# Mutating a minibinder against a DUF2507 protein

The target is the DUF2507 domain-containing protein from Salicibibacter halophilus.

Target sequence: MGGKLLARKTPLDDIEEIPSFFERAGWGKIEKQKESKTQWKYELQLMSDEKKPAFSRHLEAGFLAGQFELLYGTVAEATMEKKRNGIKLHIHIDPF

Starting minibinder: MKREAARRFARELRRAARELRRAGLPPQAEILEIEAEKAESISEAELERIERKAERRVRQLPDFPAPRVYLRLLRKHRRELARLN

Predicted starting complex, target first:
Amino acid sequence: MGGKLLARKTPLDDIEEIPSFFERAGWGKIEKQKESKTQWKYELQLMSDEKKPAFSRHLEAGFLAGQFELLYGTVAEATMEKKRNGIKLHIHIDPF
Amino acid sequence: MKREAARRFARELRRAARELRRAGLPPQAEILEIEAEKAESISEAELERIERKAERRVRQLPDFPAPRVYLRLLRKHRRELARLN
């Protein structure tokens, strides 16, 4: 059970809603860094004074992939890269 | 003649994308626009593999219009190409 299931229960109307949802959920500040036709790069700054177990970060990545799937109607995947001060998230949609 | 078929395929994809935008589904319309840009450069050899992939997307995401619309238009395009051979 993961973030794609969570996305289906809390669908967003627009990918631009992602930063406000992350802040409301307490997942941290997320900022879009780059965008192309099929790829998006985000940087997630974790909230100060919060300890997040490594497994909870898979939830955030899966949620993003799920939101892109629901909005674009195609398969999406997310990968994470740990950085010194946060997490880089890379979302890729795979159309036909 | 095959070049014209590919141009018709691209035009149909763009028309379908406009319909999805009017229906309030801009991200799904964008998928069809991406495919329309590729339509004239897809080799005939690739079309069967692409059709199989589109069929998987329809099964994976049955409630979404873009995969169904793309598959329908792709099948129409392949039938047109077959008549030209």

Nothing here comes from a binding experiment; every structure and outcome is a computed prediction.

1. What do the binder mutations I31L and R57K do? I31, on helix 2, rests against the target's Y72, P95 and F96. R57, on helix 3, forms a salt bridge with target D94, hydrogen-bonds to T74 and the D94 backbone, and lies against V75 and F96. The candidate underperforms the starting design in silico. It has no reliable docked position, so the cause is unclear, though lysine keeps arginine's charge without its broad hydrogen-bonding head.

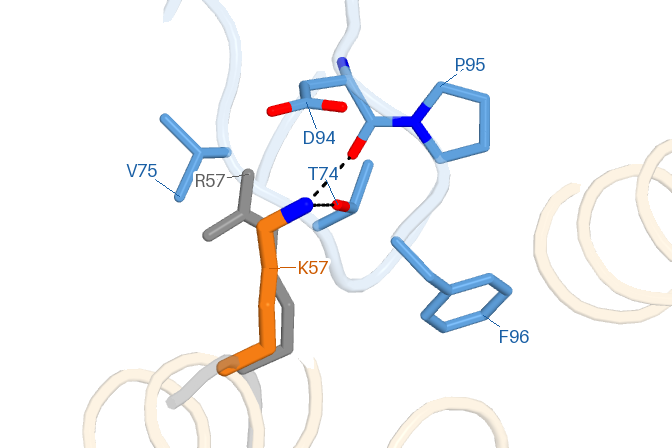
R57K beside target T74, V75 and D94 to F96, with the old side chain gray, the new one orange and target residues blue. Each close-up shows one of several predicted models, with close polar atoms joined by dashes; the discussion ignores those that don't recur across predictions.

2. How does the starting design respond to P27G and R57W? P27 sits on the target's L71 and Y72, while R57 spans T74 and D94. The pair is predicted to be harmless but no real gain, and is not kept. Glycine only grazes L71 and Y72. Tryptophan gives up the salt bridge yet preserves the hydrogen bonds and packing, and binder I31 gains contact with target T74, which may offset the losses.

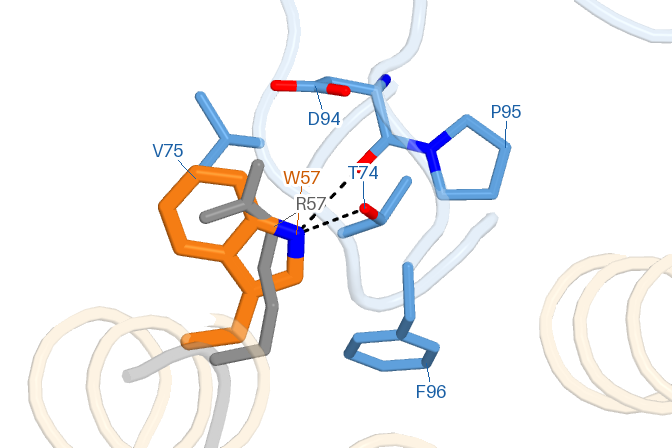
R57W with target T74, V75, D94, P95 and F96.

3. What about K38T with A54V? Both binder positions face the target's F96, which K38 brushes and A54 packs against. This candidate is inferior by the score, so the starting design stays. No dependable complex emerges to show why, although a branched valine might crowd the ring where alanine fits.

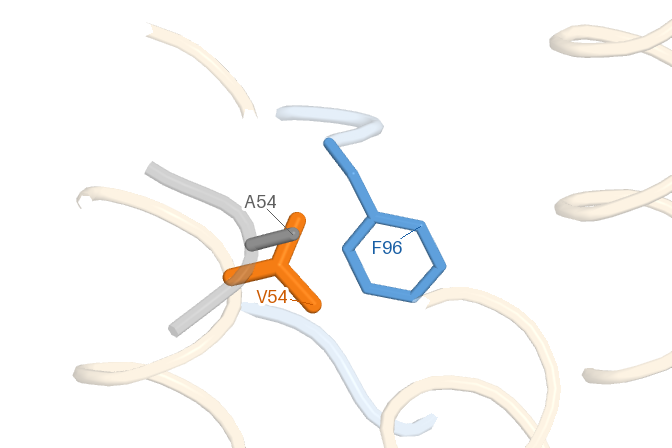
A54V next to target F96.

4. Does it matter if two isoleucines become leucines, through I34L and I50L? Binder I34 leans on the target's K37, and I50 lightly touches F96. The swap is predicted to be harmful and is dropped. The binder's placement becomes uncertain. Since the two amino acids are equally large and similarly greasy, side-chain shape may matter at one or both sites.

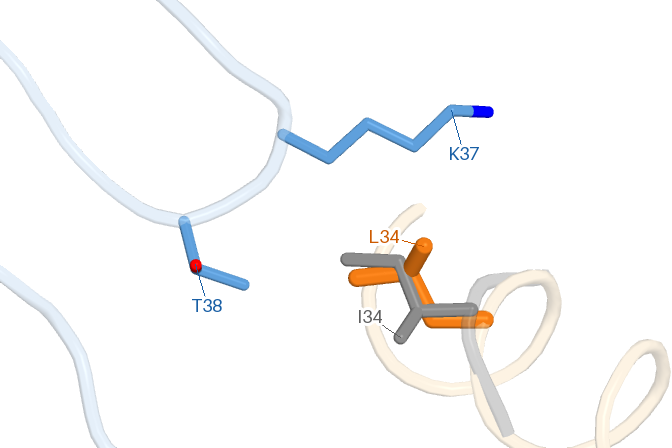
I34L near target K37 and T38.

5. What comes of E35M and L61F? Binder E35 lies against the target's F96 and hydrogen-bonds to its backbone, and L61, in the loop after helix 3, covers G73 and T74. The candidate outperforms the start in silico by a wide margin and becomes the best design so far, carrying both mutations forward. Methionine trades the hydrogen bond for packing on target P95 as well as F96, while phenylalanine extends the loop's reach to E69 and V75. Broader nonpolar contact is a likely reason, though the credit cannot be divided.

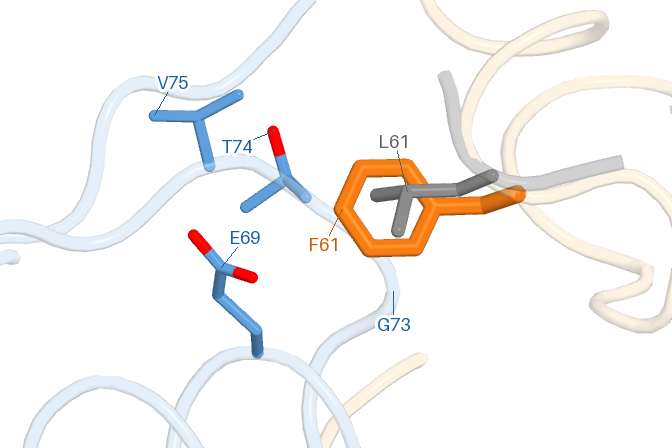
L61F with target E69, G73, T74 and V75.

6. How do Q28W and P67L fare? Binder Q28 touches the target's Y72, and P67, on helix 4, touches F96. By the score, the result is far inferior to the best design so far, and it is set aside. With no trustworthy pose, the cause is a guess: tryptophan may be too bulky, or proline's rigid ring may help position helix 4.

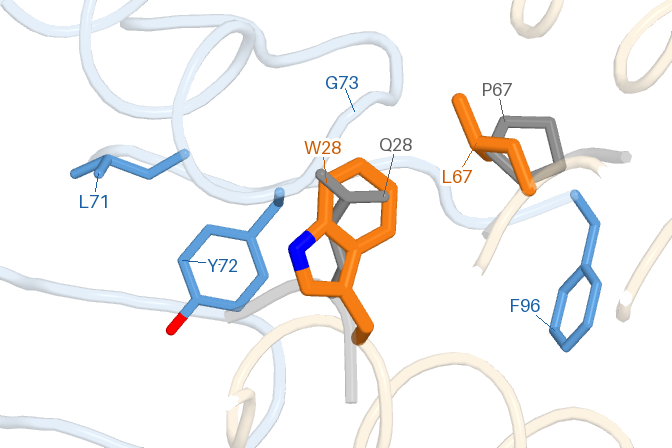
Q28W and P67L with target L71, Y72, G73 and F96.

7. What is the effect of P27I and F64R? Binder P27 contacts the target's L71 and Y72, and the loop residue F64 lies over L70 and G73. The candidate underperforms in silico and is not adopted. Isoleucine keeps proline's partners, while arginine stays on G73 and replaces packing on L70 with a hydrogen bond to its backbone. Elsewhere, binder Q28 gains a bond to the target backbone, and K53 and R57 lose theirs. A charged group may suit position 64 less than a hydrophobic one.

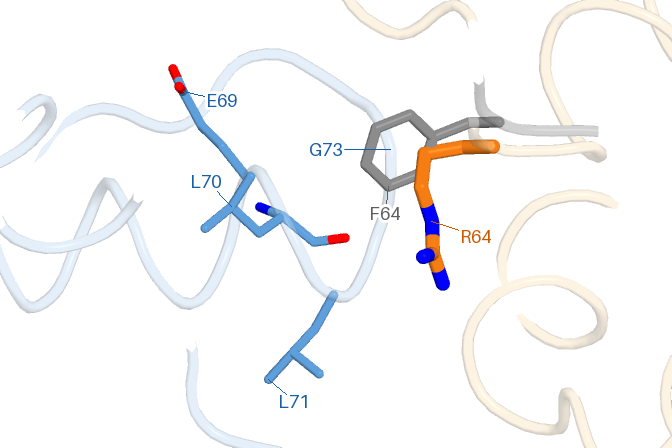
F64R beside target E69, L70, L71 and G73.

8. Where do K53Q and Q60M lead? On binder helix 3, K53 forms a salt bridge with the target's D94, hydrogen-bonds to the P95 backbone and touches F96, while Q60 skims V75. The mutations are predicted to be very harmful, and neither is kept. Methionine settles onto V75, but glutamine retains only the F96 contact. Removing a positive partner for the acidic D94 plausibly costs more than the added packing returns.

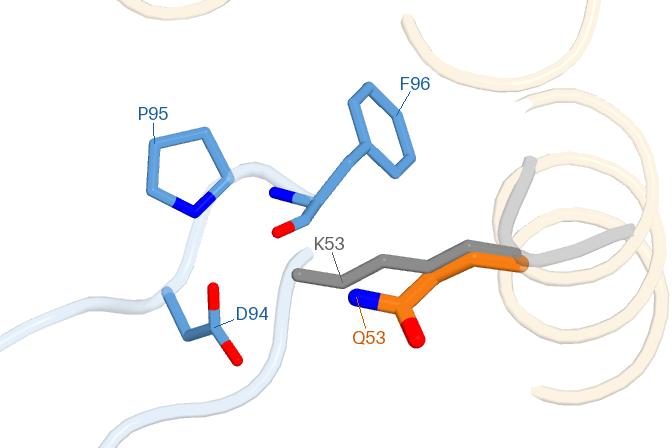
K53Q with target D94, P95 and F96.

9. What happens with K53R and R57M together? These are the binder positions that pair with the target's D94, and R57 also bonds to T74. The candidate falls far below the best design so far by the score and is discarded. R53 maintains its salt bridge and bonds to the D94 and F96 backbone. M57, however, only packs against V75 and F96, and binder F61 slips off V75. Polar contacts at 53 may be unable to replace those at 57.

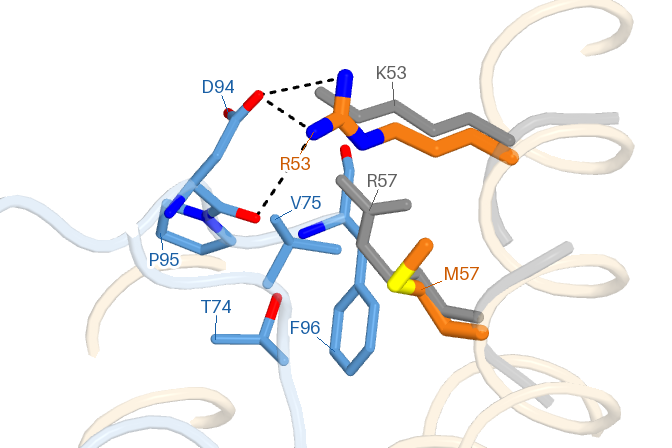
R57M and K53R with target T74, V75, D94, P95 and F96.

10. How does R57E combine with F61W? Binder R57 links the target's T74 and D94, and F61 covers E69, G73, T74 and V75. In silico, this candidate underperforms badly and goes no further. Tryptophan reaches the same residues as phenylalanine, whereas glutamate is left touching only F96. The charge reversal is the likelier problem, since it removes the polar links and puts one acid near another.

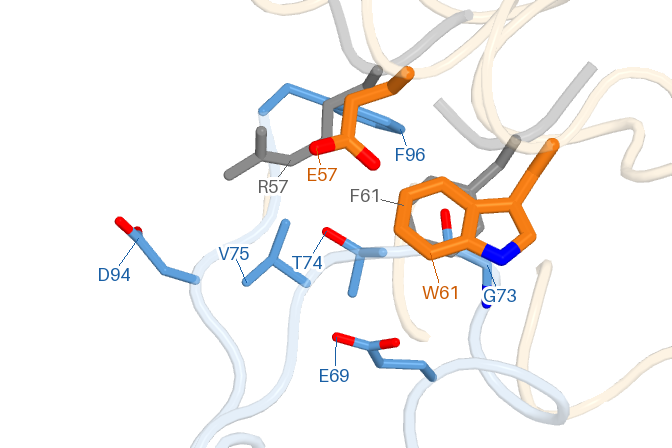
F61W and R57E with target E69, G73, T74, V75, D94 and F96.

11. What do the aromatic mutations R57Y and A66W bring? Binder R57 pairs with the target's D94 and T74, and A66 sits against F96. They are predicted to be strongly harmful and are left behind. Tyrosine preserves arginine's hydrogen bonds without the salt bridge, and tryptophan bonds to the target backbone at Y72 and G73. Meanwhile, binder I31 leaves F96 and F61 leaves E69. The many new contacts do not explain the drop, though the added bulk may disturb the fit.

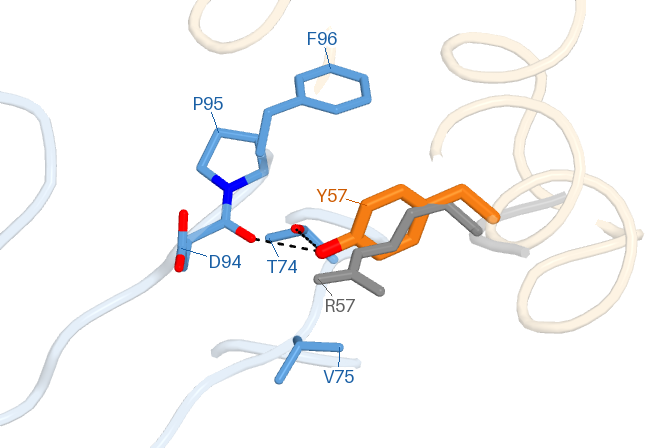
R57Y among target T74, V75, D94, P95 and F96.

12. What follows from L32R and P67F? Binder L32 makes only glancing contact with the target's F96, while P67 presses against it. The candidate is much inferior by the score and is passed over. It cannot be placed with confidence. Both candidates that replace P67 behave this way, which suggests a role for the proline, but each carries a second mutation.

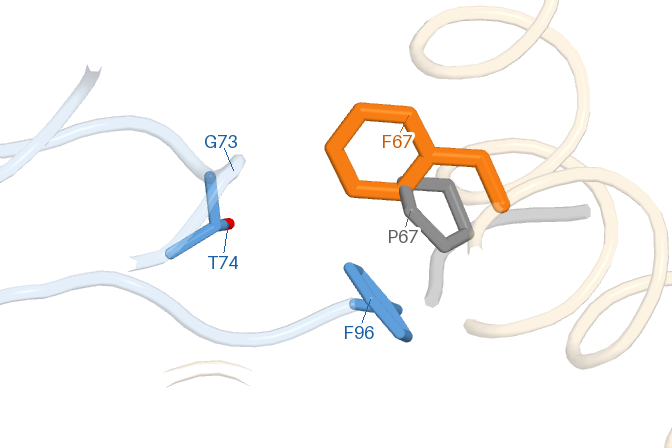
P67F, overlaid on the earlier design's pose, with target G73, T74 and F96.

13. How does the binder take I34L and F61V? I34 contacts the target's K37, and F61 lies across E69 and G73 to V75. The predicted harm is large, so the best design so far stands. No convincing pose is found. Valine is probably too short to cover the ring's patch, but I34L also featured in candidate 4, which likewise lacked a clear pose.

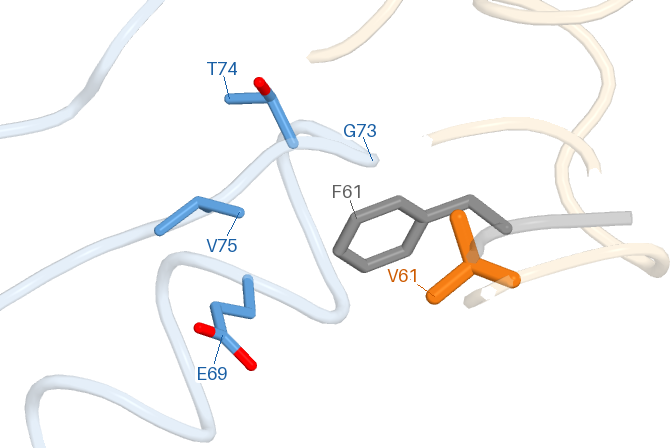
F61V with target E69, G73, T74 and V75.

14. What changes with E30K and L32Y? Binder E30 just reaches the target's K37 and Y72, and L32 grazes F96. The candidate underperforms in silico and is not retained. Lysine packs on K37 and Y72 and bonds to the target backbone at S36 and K37, while tyrosine finds no lasting partner. Binder I34 and K38 move onto F96 as I31 loses both F96 and Y72. Helix 2 may be shifting, but the contacts give no clear explanation.

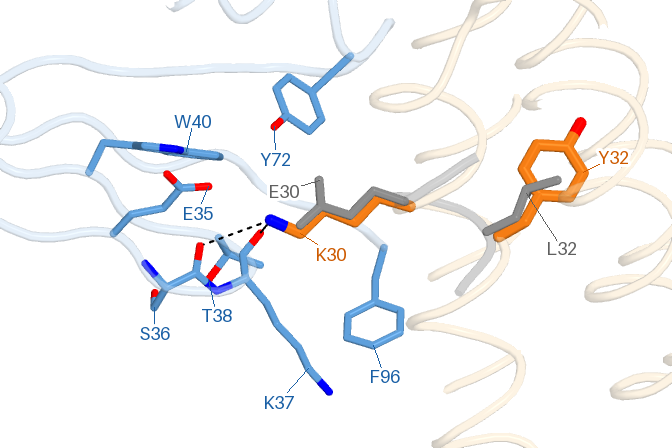
E30K and L32Y with target E35 to T38, W40, Y72 and F96.

15. What results from F61L and A66R? Binder F61 spans the target's E69, G73, T74 and V75, and A66 touches F96. By the score this pair is greatly inferior, and it is rejected. Leucine, the original residue at 61, covers only G73 and T74, and arginine exchanges the F96 contact for a bond to the G73 backbone. This fits the idea that the ring at 61 matters, although A66R could also be responsible.

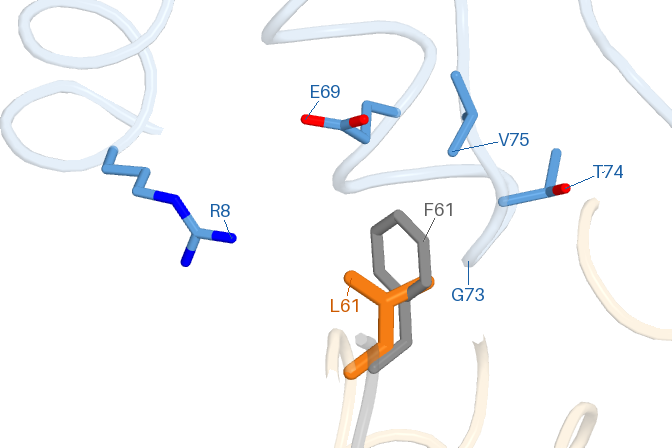
F61L with target R8, E69, G73, T74 and V75.

16. How do E33I and F64L play out? Binder E33 has no consistent contact with the target, while F64 rests on L70 and G73. The candidate outperforms the best design so far in silico and replaces it, with both mutations kept. I33 still makes no steady contact, and L64 only brushes target E69, L70 and G73. Binder I34 gains P95, but K53 and R57 lose their bonds to the target backbone and F61 leaves V75. These contacts do not account for the gain, which might arise within the binder's own fold.

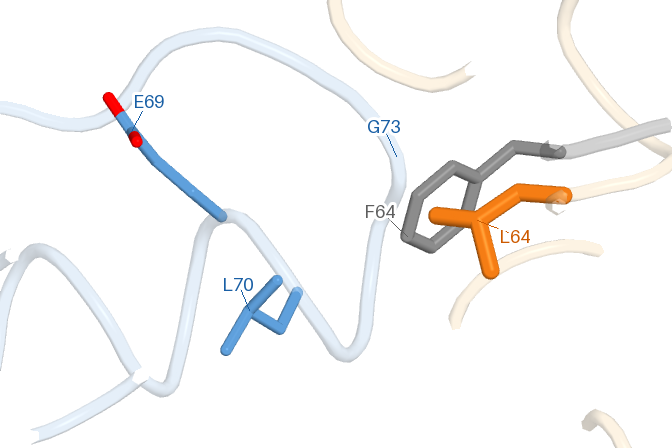
F64L near target E69, L70 and G73.

17. What about Q28Y with R57L? Binder Q28 lies on the target's Y72, and R57 still bonds to T74, pairs with D94 and packs on V75 and F96. The combination is predicted to be severely harmful and is not taken up. The binder has no well-defined position on the target. Leucine cannot supply arginine's polar links, and a large ring at 28 may fit poorly, as suspected in candidate 6.

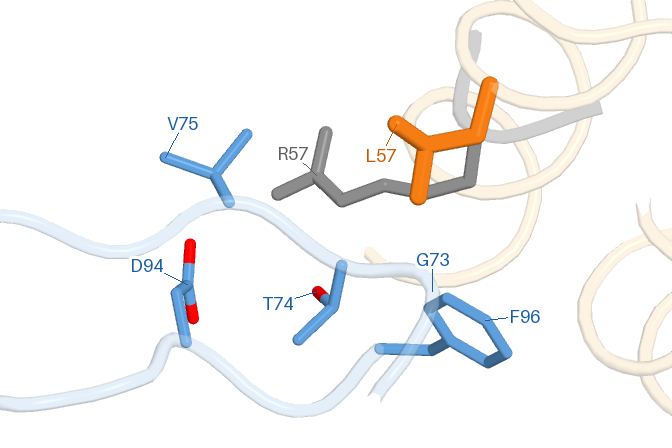
R57L, overlaid on the earlier design's pose, with target G73, T74, V75, D94 and F96.

18. What do M35R and V69I do? Binder M35 packs against the target's P95 and F96, and V69 has no regular target contact. This candidate is superior by the score, and both mutations are kept. Arginine stays against F96 and hydrogen-bonds to the P95 backbone, while I69 remains out of contact. Binder K38 and I42 join in around F96 and E30 meets Y72, as Q28 leaves Y72 and I31 leaves both residues. Arginine's long stem and polar tip may suit this spot, though V69I could contribute from within the binder.

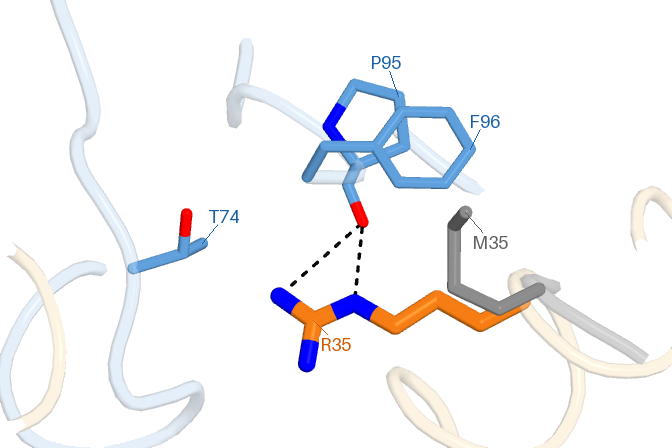
M35R with target T74, P95 and F96.

Candidate 18 is the best overall. It differs from the start by E33I, E35R, L61F, F64L and V69I, is far superior by the score, and has a confidently predicted interface.

Final minibinder: MKREAARRFARELRRAARELRRAGLPPQAEILIIRAEKAESISEAELERIERKAERRVRQFPDLPAPRIYLRLLRKHRRELARLN

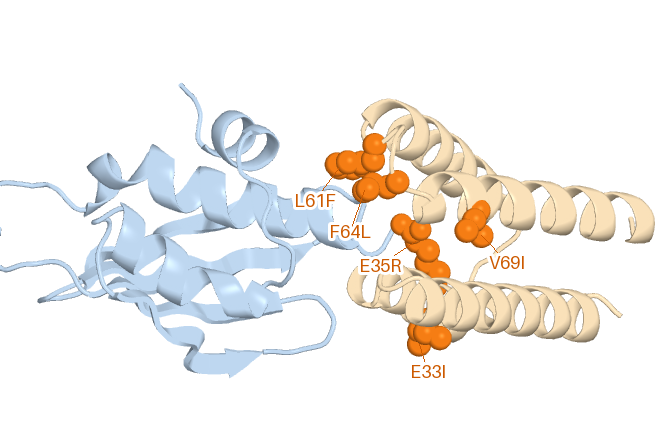
The final complex, with the target pale blue, the binder pale orange and side chains that differ from the start as orange spheres.

So what does this target want from a binder? Mutations were tested in pairs, so single-position preferences are inferences. At the target's D94, the predictions favor positive side chains: lysine at binder position 53 and arginine at 57, which also hydrogen-bonds to T74. Tryptophan at 57 breaks even in one early candidate, and every other replacement there comes with a decline.

Around the target's P95 and F96, they favor nonpolar packing from binder I31, I42, I50 and the stems of K38 and K53, with R35 adding both packing and a backbone hydrogen bond. Over target E69, G73 and T74, they favor phenylalanine at 61, with a modest hydrophobic residue nearby at 64. Binder P27 and E30 cover target Y72, and I34 and E37 meet target K37 through packing and a salt bridge.

The predictions argue against removing the charge at binder position 53, putting an acid or a purely nonpolar residue at 57, shrinking 61, placing bulky residues at 28 or 66, and replacing I34 or P67. They also show that extra contacts alone do not make a better design.